User: How can a nanobody grip a site where nonpolar side chains and exposed backbone lie among charged residues? The target is an AlpA family transcriptional regulator from Pseudomonadota.

Target: MQMDIDVATQRPHRLIRLAEVKYLSGLCRSAIYARIACGEFPAPRKLGRVSVWVEAEVDQWILDVAQTQKGGNL

Starting nanobody: QLQLVESGGGLVQAGGSMRLSCAASGSFDAYVEGWHRQAPGKQRELVAAIINDETYYDDSVKGRFTISRDNTKNTVYLQMNSLKVEDTAVYYCARIRASYYRRQYWGQGTQVTVSS

The predicted pose of the binder on its target:
Amino acid sequence: MQMDIDVATQRPHRLIRLAEVKYLSGLCRSAIYARIACGEFPAPRKLGRVSVWVEAEVDQWILDVAQTQKGGNL
Amino acid sequence: QLQLVESGGGLVQAGGSMRLSCAASGSFDAYVEGWHRQAPGKQRELVAAIINDETYYDDSVKGRFTISRDNTKNTVYLQMNSLKVEDTAVYYCARIRASYYRRQYWGQGTQVTVSS
Repeated sequence: MQMDIDVATQRPHRLIRLAEVKYLSGLCRSAIYARIACGEFPAPRKLGRVSVWVEAEVDQWILDVAQTQKGGNL
Repeated sequence: QLQLVESGGGLVQAGGSMRLSCAASGSFDAYVEGWHRQAPGKQRELVAAIINDETYYDDSVKGRFTISRDNTKNTVYLQMNSLKVEDTAVYYCARIRASYYRRQYWGQGTQVTVSS
């Protein structure tokens, strides 16, 4: 039974590579991977031989960082 | 229920070697596997990790430590060579499942003591 249907949340999902992750997050490769290892950044998925990120997960991480910077007071 | 069990710690003389093991029980779909350590009075720090078959090392252990994985045994290893007194710490293995839940699973820790 579906409690809630929100058509506006059915968006195309994008898989992005490290170069775009760096642009979106503002972090260098070593910082991204160190944070992933500590559970503080979305981990990539392996698609064949390449690492890809779900763009929405990176976007959510950005929003979470913004909330933490404000101390959760908004 | 997923559990991580470290083994292989103990006392070793400086310059010596030691291998830590981290075995997982149950199904495991992690993308990140890592070793962390915490010395007395210090913050827990990342030592090494495997992220989608790529390895990462803290600068203080590069060239001395090697992280590896045996998928058939669902076990991750940390081979530690040329040990120094400053490597003395409790070593914890960790695995991270699905990034958007940010769920971390930690072992109980194993003591590594390096004597001069």

Expert: It has to cover nonpolar surface without leaving buried polar groups unpartnered. In the starting model, binder V32, L46, I51 and Y56 rest on the target helix bearing Y33, I36 and A37, while binder D53, E54 and R102 form salt bridges. All structures and outcomes here are computed predictions, not measurements. Numbering runs sequentially along each chain rather than by an antibody scheme, and every mutation is in the binder.

User: What does V to I at position 32 do?

Expert: It ranks worse than the start. This CDR1 valine lies against target I36 and A37, and the mutant has no reliable pose. There may be little room for an extra carbon.

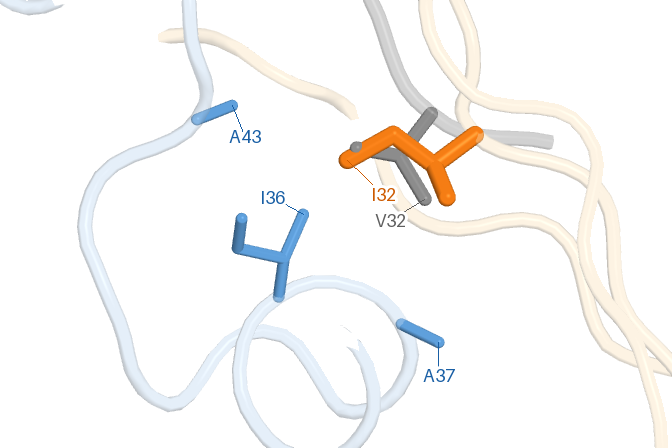
V to I at position 32 near target I36, A37 and A43, with the old side chain gray, the new orange and target residues blue. Here and below, any dashes link polar atoms that lie close in one sampled model; the text follows the consensus of the predictions, so the two can differ.

User: And I to H at position 51?

Expert: That is computed to be unfavorable. In CDR2, I51 nestles against target Y33, I36 and P44. Histidine's placement is uncertain, but a polar ring plausibly suits this greasy patch less well.

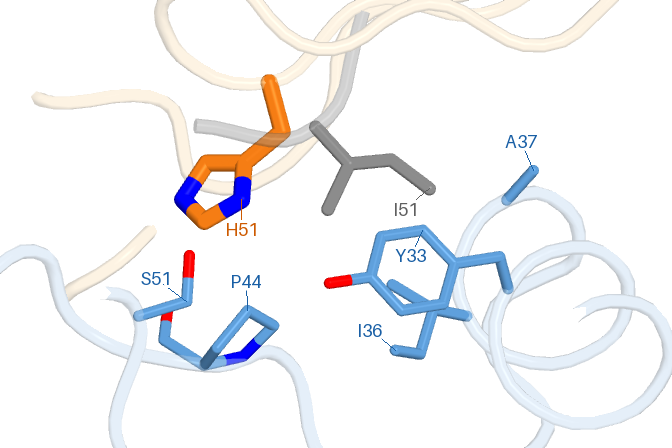
I to H at position 51, overlaid on the earlier pose, near target Y33, I36 and P44.

User: What about N to D at position 52?

Expert: The mutant ranks worse. Binder N52 hydrogen-bonds to target S51 and the backbone of target P44. Aspartate adds charge and loses the amide donor; either could matter, but no dependable pose shows which.

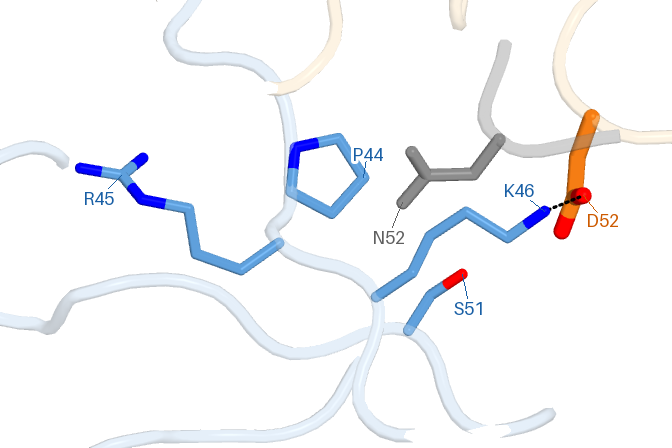
N to D at position 52, with target P44, R45, K46 and S51.

User: Take I to L at position 51 with E to D at position 54.

Expert: Together they rank worse. Leucine branches differently, and aspartate may fall short of target R29, the salt-bridge partner of binder E54. The new contacts are unresolved, and neither mutation can be singled out.

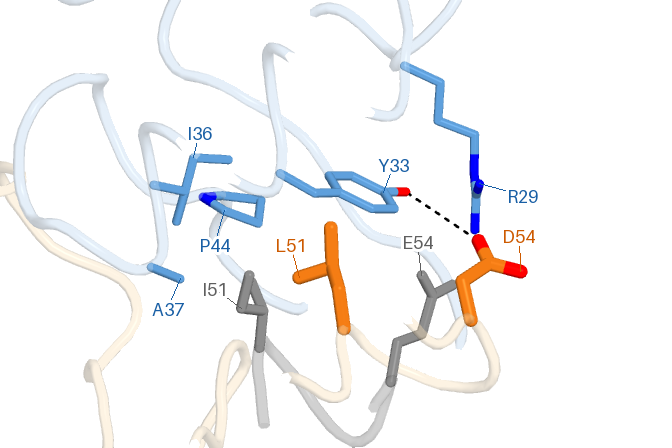
I to L at position 51 and E to D at position 54, near target R29, Y33 and I36.

User: How about I to E at position 51 with Q to N at position 104?

Expert: This pair is computed to be unfavorable, with no trustworthy pose. Glutamate would bring charge to a nonpolar patch. In CDR3, Q104 touches target C38 and G39 and hydrogen-bonds to the C38 backbone, which a shorter amide might miss.

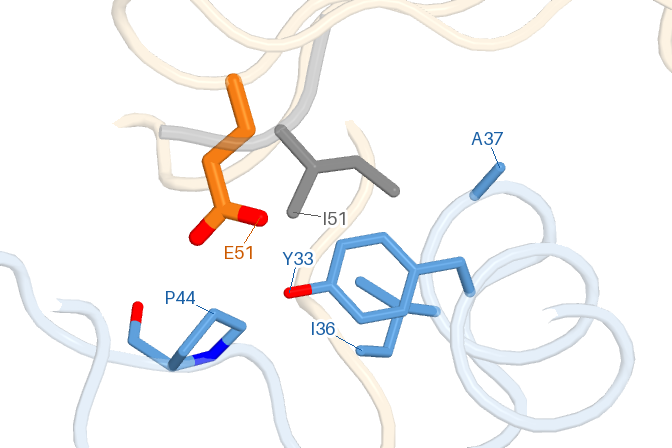
I to E at position 51, overlaid on the earlier pose, beside target Y33, I36 and P44.

User: And D to P at position 53?

Expert: It ranks worse. Binder D53 pairs with target K46. Proline removes that charge and may distort CDR2, though the mutant's structure is too uncertain to tell.

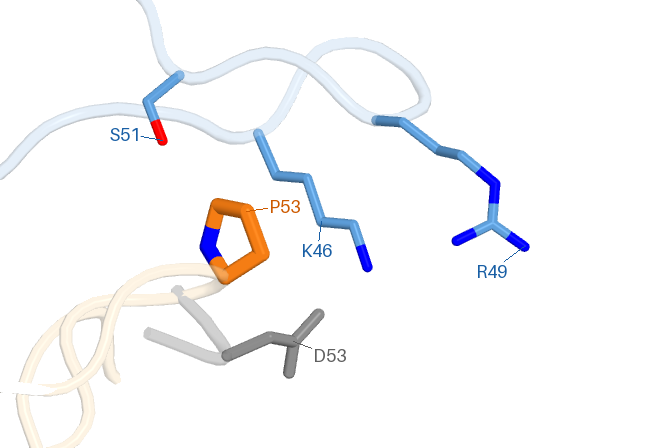
D to P at position 53, with target K46, R49 and S51.

User: What happens with Q to W at position 104?

Expert: The ranking is essentially unchanged, so the start remains the running best. Tryptophan gives up the hydrogen bond but covers target A37 as well as C38 and G39, and binder L46, A49 and I51 gain contacts nearby. Added packing may just offset the lost bond.

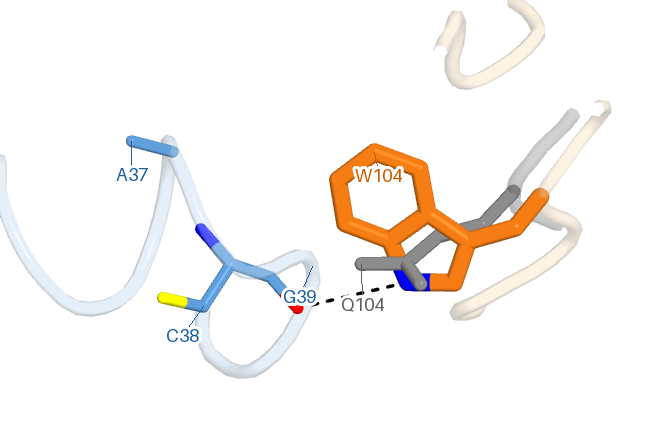
Q to W at position 104, with target A37, C38 and G39.

User: Suppose I to L at position 51 comes with Y to L at position 100.

Expert: That mutant ranks worse and cannot be placed reliably. Binder Y100, in CDR3, has no stable target contact, so suspicion falls on disturbed packing at position 51, but this pair cannot isolate it.

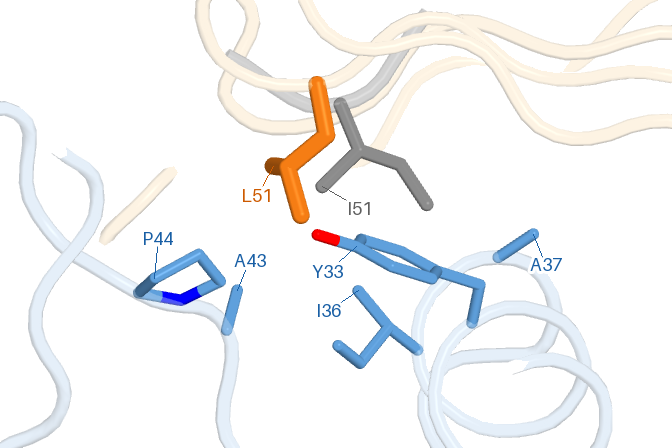
I to L at position 51, near target Y33, I36 and P44.

User: What of V to F at position 32 with S to K at position 99?

Expert: The combination is computed to be unfavorable. Phenylalanine may crowd target I36 and A37, where valine fits, while S99 in CDR3 has no steady partner to lose. With the pose unsettled, their effects stay entangled.

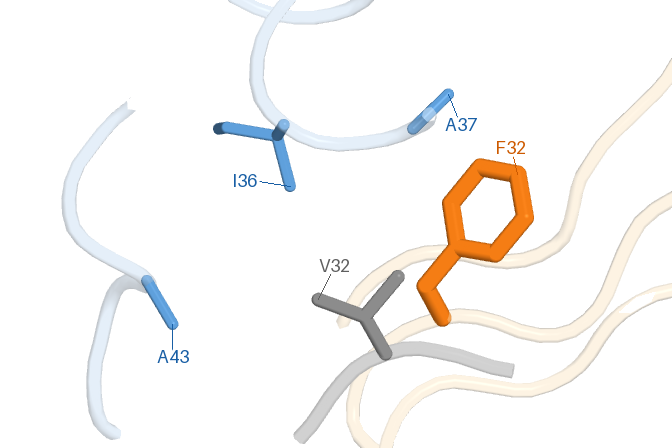
V to F at position 32, with target I36, A37 and A43.

User: Consider E to M at position 33 with N to L at position 52.

Expert: It ranks about level with the running best and is not carried forward. Binder position 33, in CDR1, makes no lasting target contact either way. Leucine trades asparagine's hydrogen bonds for packing along target P44, R45 and K46, which suggests those bonds are replaceable, although methionine could contribute indirectly.

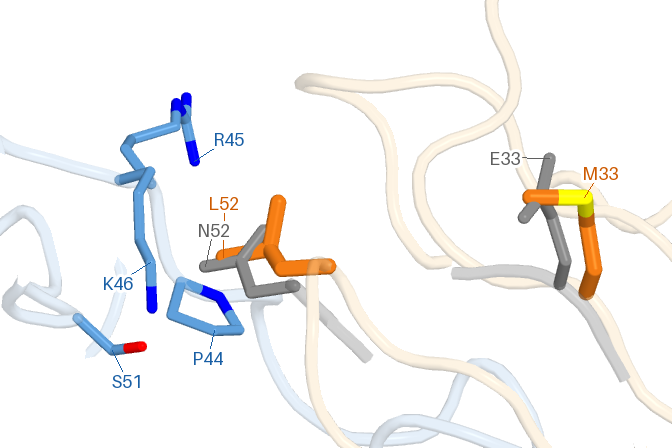
N to L at position 52 and E to M at position 33, with target P44, R45, K46 and S51.

User: And V to A at position 32 with A to F at position 49?

Expert: This ranks worse, with no clear pose. Alanine could leave a gap at target I36, and a ring could be too bulky where A49 in CDR2 grazes target A37.

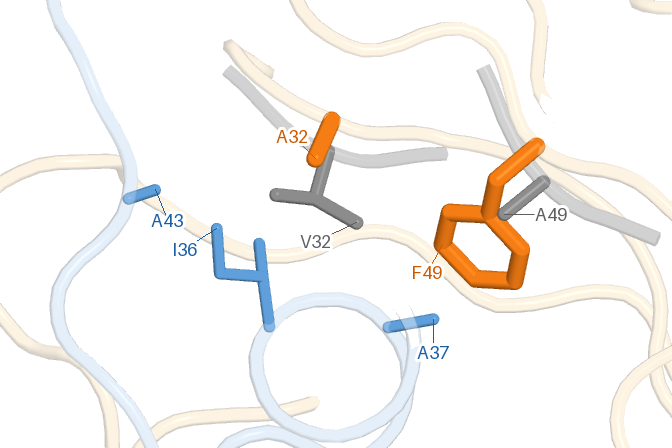
V to A at position 32 and A to F at position 49, near target I36, A37 and A43.

User: How does I to Y at position 51 fare?

Expert: It is computed to be unfavorable. Tyrosine's location is uncertain, but its large ring may not fit among target Y33, I36 and P44. Since the histidine, glutamate and leucine mutants also fall behind, both shape and nonpolar character probably matter here.

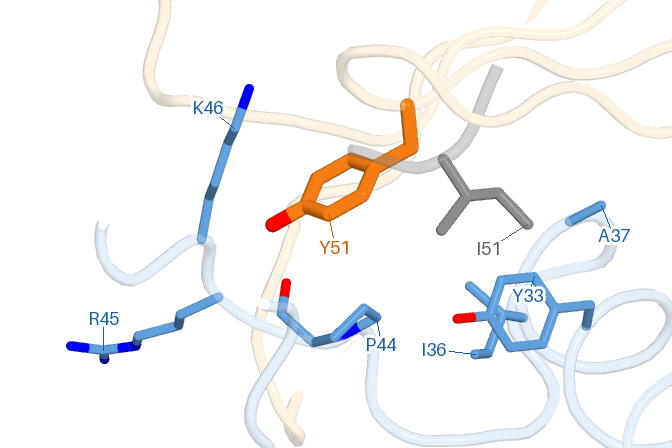
I to Y at position 51, overlaid on the earlier pose, near target Y33, I36 and P44.

User: What about S to E at position 99?

Expert: That ranks better and becomes the running best. Serine has no regular partner, and glutamate only brushes target R45. Binder A98 now meets R45 too, and framework L46 reaches target C38. Meanwhile binder V32 leaves target A37, and binder N52 loses its packing and hydrogen bond with target P44. Attraction between glutamate and arginine may draw CDR3 closer, though no salt bridge appears.

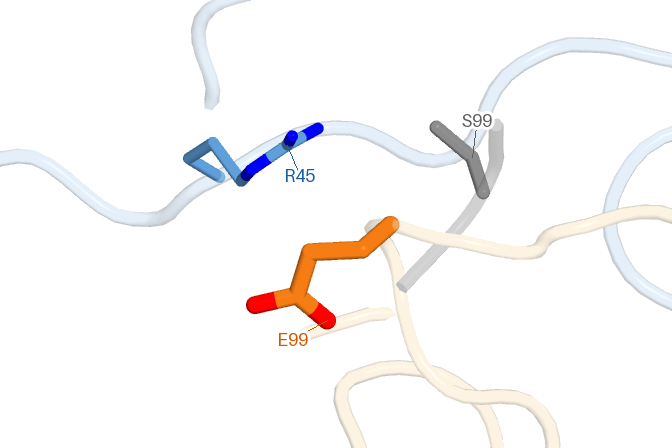
S to E at position 99 near target R45, with the old binder overlaid on the new pose.

User: With E99 in place, what does Q to I at position 104 do?

Expert: It is computed to be favorable, so I104 joins E99 in the running best. By this stage glutamine only rests against target C38, without its earlier hydrogen bond. Isoleucine covers both C38 and G39, and a compact nonpolar side chain plausibly suits this helix end better than an amide lacking that bond.

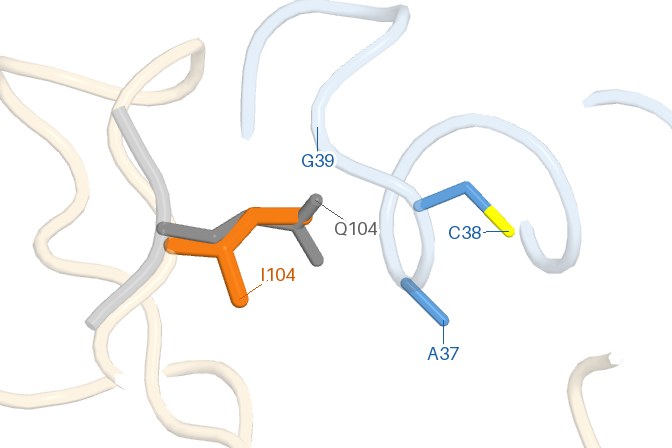
Q to I at position 104, with target A37, C38 and G39.

User: Take Y to R at position 101 with R to G at position 102.

Expert: The mutant ranks far worse. In the running best, CDR3's Y101 lies across the target loop from G39 to P42, and binder R102 pairs with target D64. The new R101 takes over that salt bridge, but the ring's packing is gone and glycine holds nothing. Binder L46 and I104 also lose target A34 and C38, respectively. Binder A98 gains a backbone hydrogen bond to target R45, and binder Y100 reaches target P42 and Q60, without making up the loss. Uncovering the target loop is a likely cause, though glycine may also loosen CDR3.

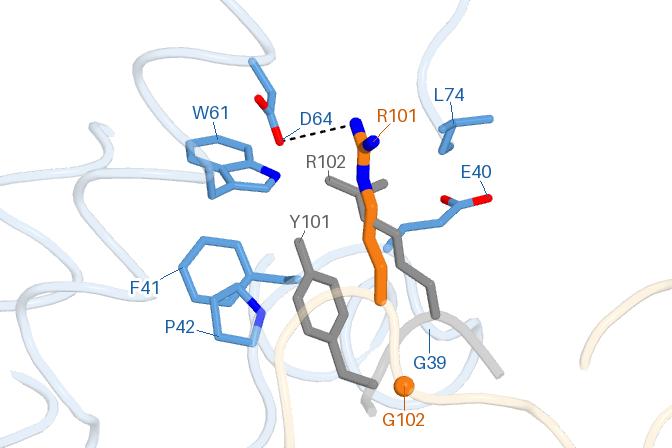
Y to R at position 101 and R to G at position 102, with target G39, E40, F41, P42 and D64.

User: And A to P at position 98 with Y to W at position 101?

Expert: This pair ranks better, and both enter the running best. Tryptophan keeps tyrosine's contacts from target G39 to P42 and extends to A43. Proline sits against target R45, as alanine does, while binder N52 loses a hydrogen bond to that residue's backbone. A broader ring and a stiffer CDR3 could each help, and their shares cannot be separated.

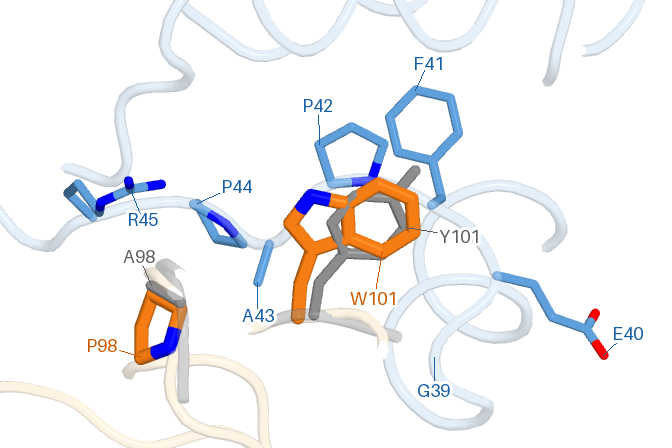
Y to W at position 101 and A to P at position 98, along target G39 through R45.

User: What happens with P to D at position 98 and I to L at position 104?

Expert: They are computed to be unfavorable, so P98 and I104 stay. Aspartate loses proline's contact with target R45 despite having the complementary charge. Leucine keeps target C38 but not G39, and binder I96 loses target A37. Thinner packing may explain the result, with either mutation responsible.

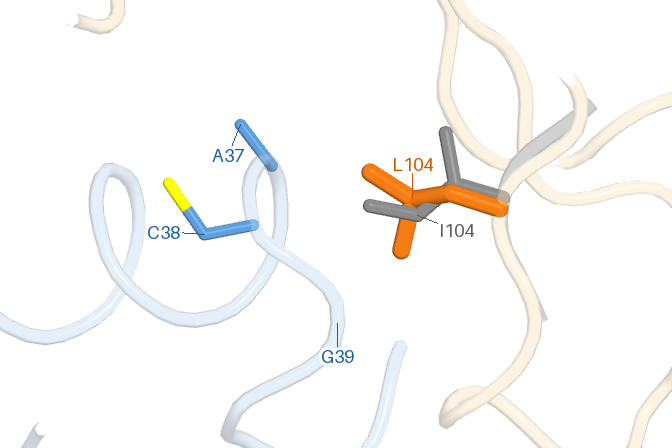
I to L at position 104, with target A37, C38 and G39.

User: Which design is best overall?

Expert: The one carrying A to P at position 98, S to E at position 99, Y to W at position 101 and Q to I at position 104, all in CDR3. It ranks far better than the start, and its interface is predicted with confidence.

Final nanobody: QLQLVESGGGLVQAGGSMRLSCAASGSFDAYVEGWHRQAPGKQRELVAAIINDETYYDDSVKGRFTISRDNTKNTVYLQMNSLKVEDTAVYYCARIRPEYWRRIYWGQGTQVTVSS

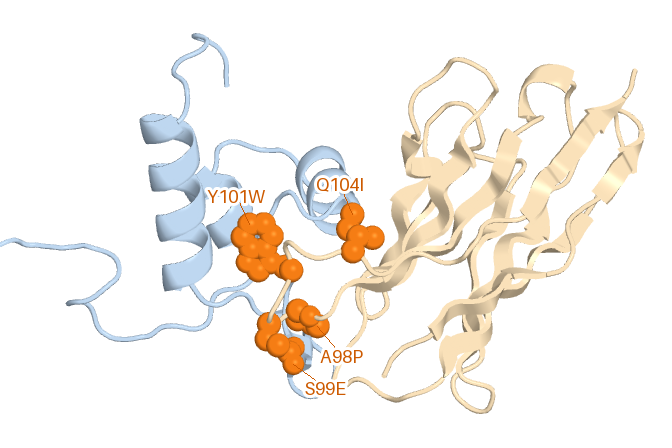
The whole final complex, with the target pale blue, the binder pale orange and side chains that differ from the start as orange spheres.

User: So what does this target want from a binder?

Expert: The predictions favor a closely fitted nonpolar center. Binder V32 and I51 supply beta-branched side chains at target I36, supported along that helix by binder L46, Y56 and I96, with I104 covering target C38 and G39. They also favor a broad aromatic at binder position 101 over the target loop from G39 to A43, together with proline at 98 against target R45.

Around that center, the preferred design has complementary charges: binder D53, E54 and R102 pair with target K46, R29 and D64, respectively, and binder E99 lies near target R45. Binder position 52 seems to accept hydrogen bonding or nonpolar packing, but aspartate is disfavored.

The predictions argue against resizing binder V32, replacing I51, putting proline at 53, or exchanging the ring at 101 and arginine at 102 for arginine and glycine. Where mutations appear only in pairs, the warning applies to the pair.